Substitutions in a nanobody directed at an AtuA-like ferredoxin-fold protein

A leucine at the end of a short helix, followed by a valine and two prolines, marked the site examined on the target, a bacterial AtuA-like ferredoxin-fold domain-containing protein.

The target sequence was: MTTHSVSLHRIAMTRSGDKGDIANIGVVAFSADLYVLLKERLTPARVKQYFKNMVRGDIVIHPMDNIHALQIVMSRALDGGATRTLRFDQTGKSMSVLIQSLEIPFGDNEMALVPPRPPFELAE

The binder, a nanobody of 121 residues, began as: QVQLVESGGALVQPGGSLRLSCAASGFTYSKTYDRWYRQAPGKEREWVAGINSLFDNTSYEDSVKGRFTISRDDARNTVYLQMNSLKPEDTAVYYCAKRPSGRSLDPTDYWGQGTQVTVSS

Co-folded model of the target and the binder:
Amino acid sequence: MTTHSVSLHRIAMTRSGDKGDIANIGVVAFSADLYVLLKERLTPARVKQYFKNMVRGDIVIHPMDNIHALQIVMSRALDGGATRTLRFDQTGKSMSVLIQSLEIPFGDNEMALVPPRPPFELAE
Amino acid sequence: QVQLVESGGALVQPGGSLRLSCAASGFTYSKTYDRWYRQAPGKEREWVAGINSLFDNTSYEDSVKGRFTISRDDARNTVYLQMNSLKPEDTAVYYCAKRPSGRSLDPTDYWGQGTQVTVSS
Repeated sequence: MTTHSVSLHRIAMTRSGDKGDIANIGVVAFSADLYVLLKERLTPARVKQYFKNMVRGDIVIHPMDNIHALQIVMSRALDGGATRTLRFDQTGKSMSVLIQSLEIPFGDNEMALVPPRPPFELAE
Repeated sequence: QVQLVESGGALVQPGGSLRLSCAASGFTYSKTYDRWYRQAPGKEREWVAGINSLFDNTSYEDSVKGRFTISRDDARNTVYLQMNSLKPEDTAVYYCAKRPSGRSLDPTDYWGQGTQVTVSS
């Protein structure tokens, strides 16, 4: 069984809002199938491992089934918030941009769920 | 009352070809994730191929790449598996599985009863 690493930007869009040292990331999956996989695999532990020392507090993920979204809430993220210090800022990127490179494992049997290019409309 | 019925399984010589069909009835979703699995005697069921109608993507298990092709006919609500260059190792009961894709969160997989493929000289 071969495992693929799929970057988050291929399977969801992200946006963030920071307030003090609390960071929020909205992750909106491109399809219901991808949302179900993300609910299972985009865990607090995986987010913590990805951000390492940028997030020192708890990570809680709230599912929003009706819009295929996960709200990631992280306490004690960034030293004083992303917009407050020029001396310690990352390269000007928000947490939602940084998380786009987080990798999610997919099996061979799941690769047909990954769009071949940026998604167009979600049909029903 | 969703029913999936596989057909097309047969005894065939090595190097031969078969086309399996999976006809669906009672399934009302327009976008689906369809897959073929197979199970050889004494082995676990293994994934063979998949097709996602939402993105028109297909994928194949490594040992069947280049030999098998999954496709669908929406008018007939049928999914196919074209199997070429068959080998004795392909001998198995083949099952189709179908579930909604796109906006539905319905996690239910529907399975057929299987069709026997035997590759033997």

All structures and effects on binding described here came from computation rather than experiment. Residues were numbered sequentially along each chain, not by an antibody scheme. Each candidate was made from, and compared with, the running best, initially the starting design.

The first candidate, R99F in CDR3, was predicted to bind less well. Neither it nor the starting design could be placed reliably on the target, so contacts offered no explanation.

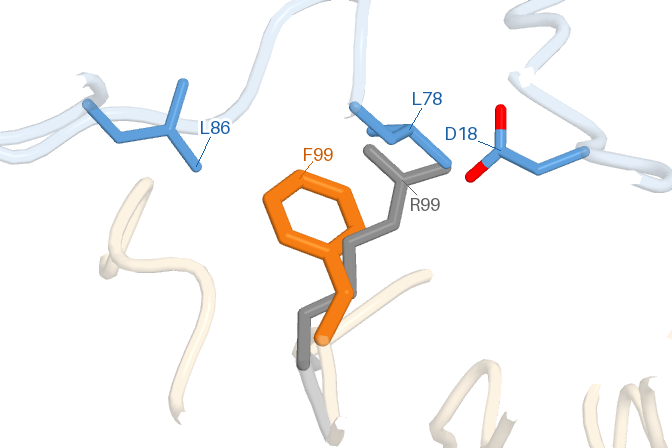
R99F is shown with the earlier binder laid onto the new pose, the old side chain in gray, the new one in orange and target D18, L78 and L86 in blue. Only one of the repeated predictions is pictured each time, with dashes for its possible hydrogen bonds; the text follows the consensus of the predictions, so the two can differ.

The N57Y substitution in CDR2 compromised predicted affinity. The binding geometry again remained too uncertain to interpret, and the starting design was retained.

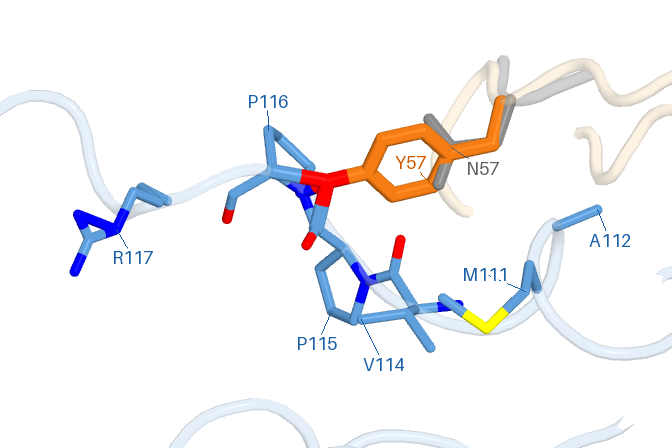
N57Y is shown with target M111, A112 and V114 to R117.

For F55W in CDR2, the computed consequence was a gain in complex formation. Whereas the phenylalanine design had no dependable placement, W55 lay against target F30, L113, P115 and P116 and hydrogen-bonded to the L113 backbone. The indole probably suited this patch by combining a broad nonpolar face with an NH donor, which phenylalanine lacks. This candidate became the running best.

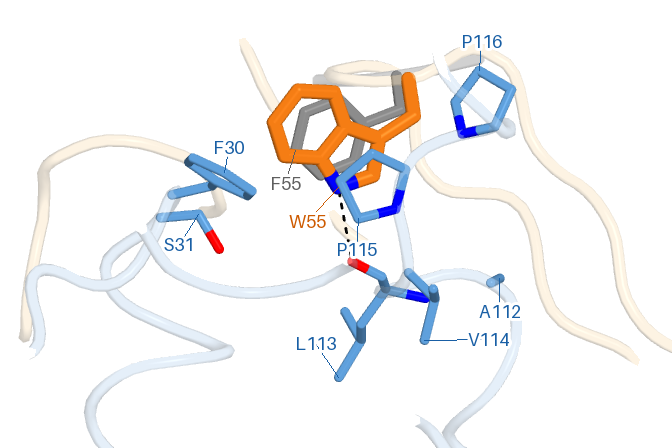
F55W is shown with target F30, L113, P115 and P116.

When L105P was made in CDR3, modelled recognition of the target deteriorated. The leucine had rested against target A32, Y35, D65 and H68, while the proline variant had no clear binding mode. Proline may have both reduced the nonpolar contact and constrained the loop.

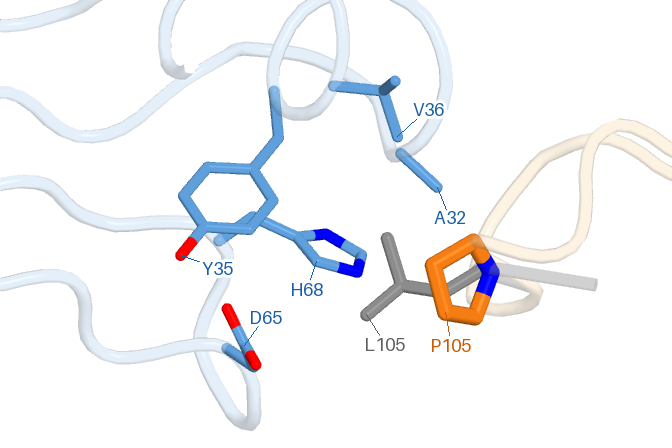
L105P is shown with target A32, Y35, D65 and H68.

With R99E in CDR3, predicted binding fell sharply. Binder R99 had formed a salt bridge with target D33, and the glutamate variant could not be positioned with confidence. Reversing the charge plausibly turned an attraction into a repulsion.

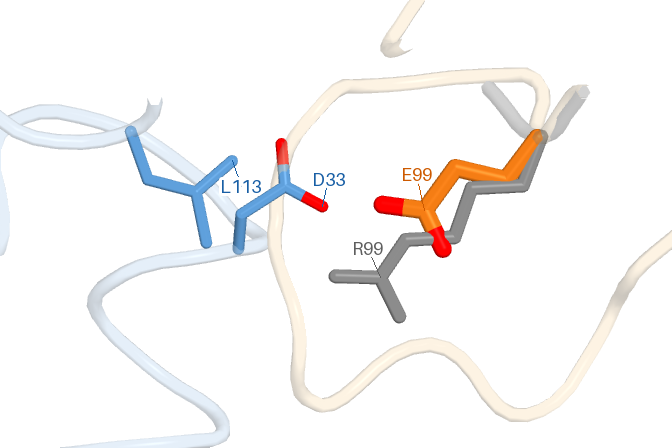
R99E is shown laid onto the earlier design's pose, with target D33 and L113.

The W55I substitution in CDR2 severely compromised computed affinity. No reliable arrangement replaced the tryptophan's contacts with target F30, L113, P115 and P116. Together with the original phenylalanine, this suggested that hydrophobicity alone was insufficient, and that the indole's size, its hydrogen bond or both mattered.

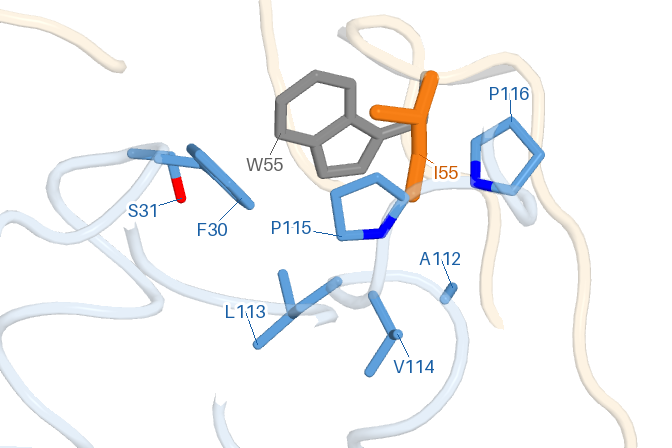
W55I is shown laid onto the earlier design's pose, with target F30, L113, P115 and P116.

The consequence of N57D in CDR2 was a large loss in predicted complex formation. The asparagine had contacted target A112 and hydrogen-bonded to the V114 backbone, whereas the aspartate left the docking uncertain. As tyrosine had also fared worse here, a compact, neutral amide appeared to suit this stretch of target backbone better than a charge or a bulky ring.

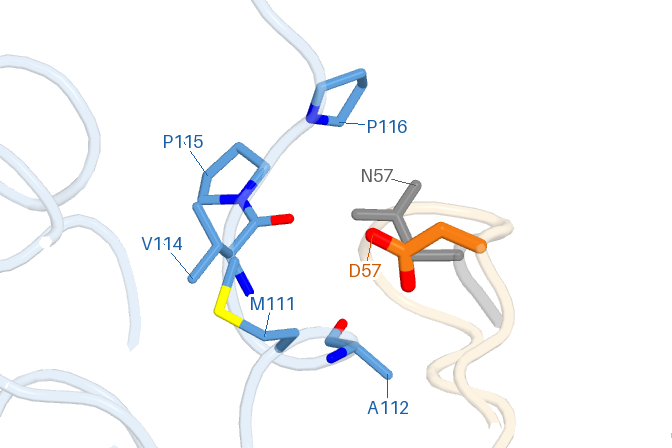
N57D is shown laid onto the earlier design's pose, with target A112, V114 and P116.

Once G50Y was introduced in CDR2, recognition was predicted to deteriorate greatly. The glycine had only grazed target A112, yet the tyrosine variant had no well-defined placement. There may have been too little room for a large side chain.

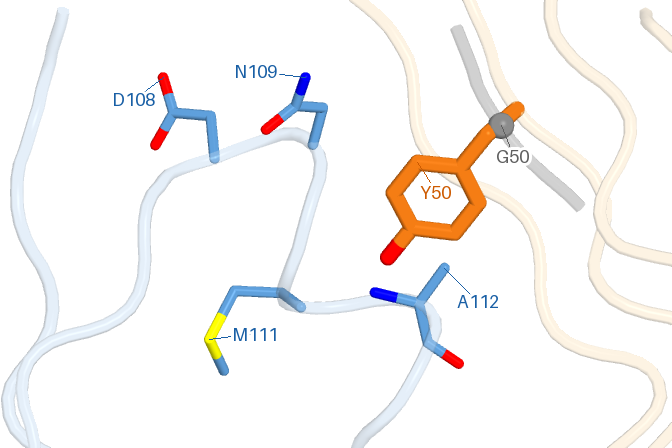
G50Y is shown with target D108, N109, M111 and A112.

With T58V in CDR2, computed binding held roughly steady. Threonine and valine, which are similar in shape, each made only marginal contact with target A112, so the hydroxyl seemed to contribute little. The substitution was not carried forward.

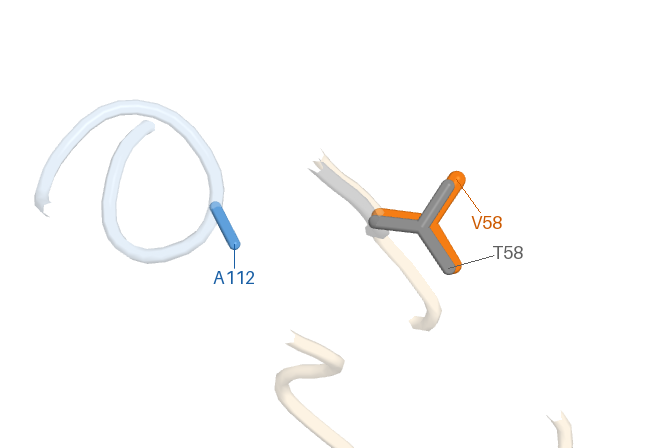
T58V is shown with target A112.

The L105Q substitution in CDR3 lowered predicted affinity. Glutamine hydrogen-bonded to target H68 and the D65 backbone and still lay against H68, but lost the leucine's packing with A32, Y35 and D65. The new polar bonds apparently did not repay the loss of nonpolar contact, a reading consistent with the proline result.

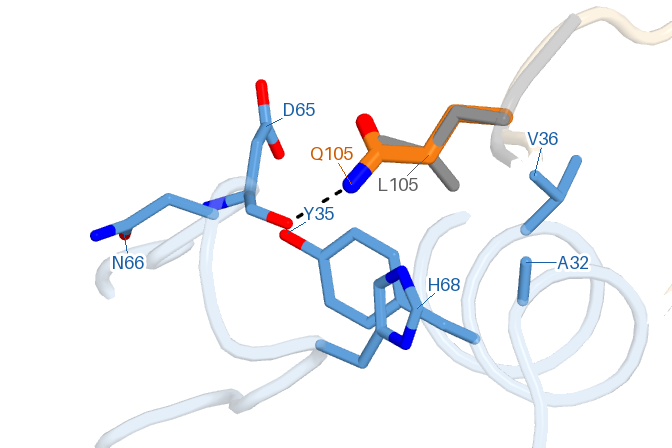
L105Q is shown with target A32, Y35, D65 and H68.

For S101R in CDR3, the modelled result was a large loss in complex formation. The serine had hydrogen-bonded to target D33, and the arginine variant yielded no trustworthy geometry. Although its charge complemented the aspartate, arginine may have been too long to fit without disturbing the loop.

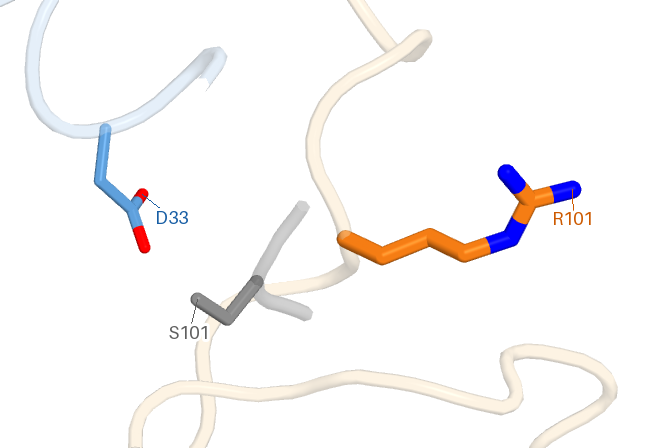
S101R is shown with target D33.

When Y33W was made in CDR1, predicted recognition improved. The tyrosine had hydrogen-bonded to the backbone of target N109 and contacted A112 and L113, whereas the tryptophan packed only against L113. These contacts did not explain the gain, although the larger ring may have covered the leucine more effectively. The running best now carried Y33W/F55W.

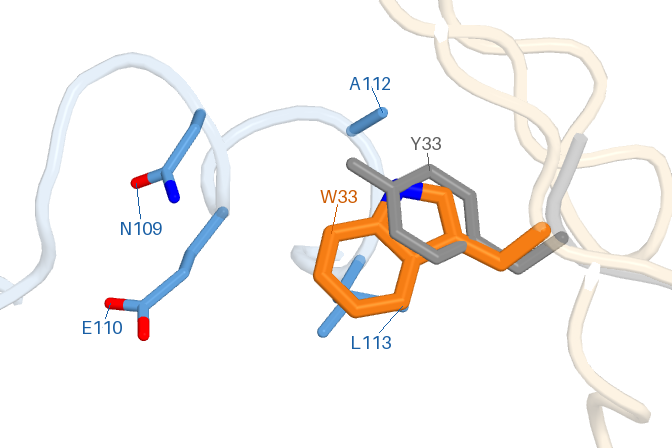
Y33W is shown with target N109, E110, A112 and L113.

With S101R repeated on this background, computed binding deteriorated. Arginine replaced the serine's hydrogen bond to target D33 with a salt bridge and packing, and also hydrogen-bonded to target S31. Elsewhere, binder N52 gained a hydrogen bond to the target A112 backbone, while the backbone of binder G102 lost its bonds to target A32 and D33. Accommodating the long side chain may have cost the loop more than the new contacts returned.

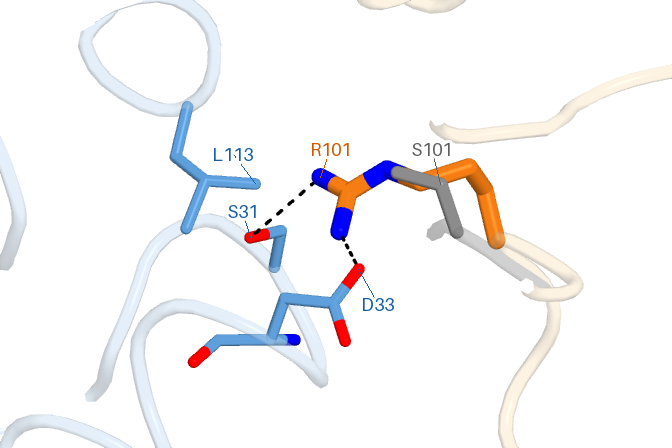
S101R is shown with target S31, D33 and L113.

The W33L substitution in CDR1 weakened predicted affinity. Where tryptophan had packed against target L113, leucine merely brushed A112 and L113. Binder N52 gained a hydrogen bond to the target A112 backbone, and binder G102 lost its bond to target D33. Since tryptophan outperformed both leucine and tyrosine, a broad aromatic surface seemed to be preferred here.

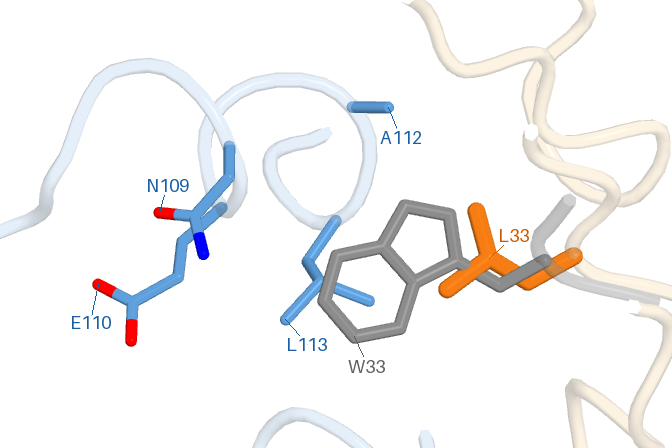
W33L is shown with target N109, E110, A112 and L113.

The consequence of N52Y in CDR2 was a predicted gain in complex formation. The asparagine had contacted only target A112, while tyrosine packed against S31, D33, A112 and L113 and hydrogen-bonded to S31 and D33. Binder W55 also gained contact with target S31, and binder N57 reached target P116 and hydrogen-bonded to the A112 backbone. Binder G102 lost its backbone bonds to target A32 and D33, so these were evidently not indispensable. The tyrosine probably helped by spanning two target segments, offering its ring to nonpolar side chains and its hydroxyl to polar ones. The substitution was retained.

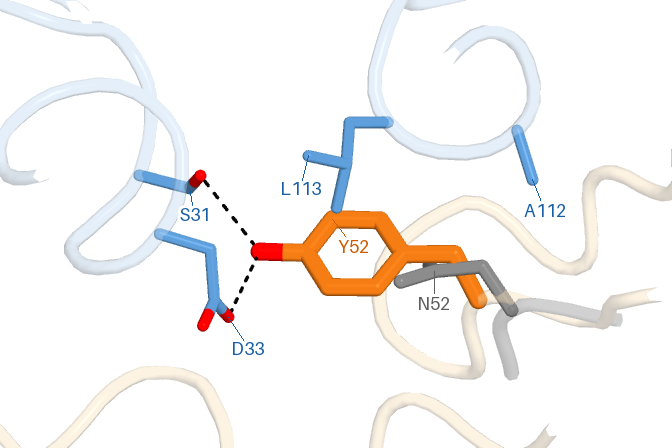
N52Y is shown with target S31, D33, A112 and L113.

The best design overall carried Y33W/N52Y/F55W. It was predicted to bind far better than the starting design, although its interface was modelled with only moderate confidence.

Its sequence was: QVQLVESGGALVQPGGSLRLSCAASGFTYSKTWDRWYRQAPGKEREWVAGIYSLWDNTSYEDSVKGRFTISRDDARNTVYLQMNSLKPEDTAVYYCAKRPSGRSLDPTDYWGQGTQVTVSS

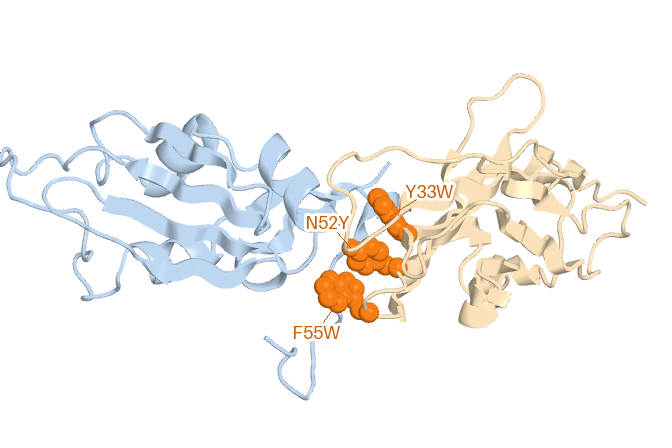
The whole final complex is shown with the target in pale blue, the binder in pale orange and the Y33W/N52Y/F55W side chains as orange spheres.

Taken together, the predictions favored large aromatic side chains gathered around target L113. Tryptophan at binder position 55 covered the target patch of F30, S31, L113, P115 and P116 and bonded to its backbone. Tryptophan at binder position 33 lay against target E110 and L113 in the final model, and tyrosine at position 52 linked target A112 and L113 with S31 and D33.

Around this core, the predictions favored a neutral amide at binder position 57 for the target backbone at A112 and V114, and leucine at position 105 against target Y35 and D65. Binder W47, in the framework, and S59 also contacted the target helix from D108 to A112, but were never varied. Binder R99 and S101 were preferred to the replacements tried and engaged target D33 in earlier models, though neither was among the main final contacts.

The changes to avoid, by these predictions, were acidic residues at binder positions 57 and 99, aromatic rings at 50, 57 and 99, arginine at 101, smaller side chains at 33 and 55, and proline or glutamine at 105. Added hydrogen bonds or salt bridges did not by themselves ensure better predicted binding, and appeared most useful when the side chain also fitted the surrounding surface.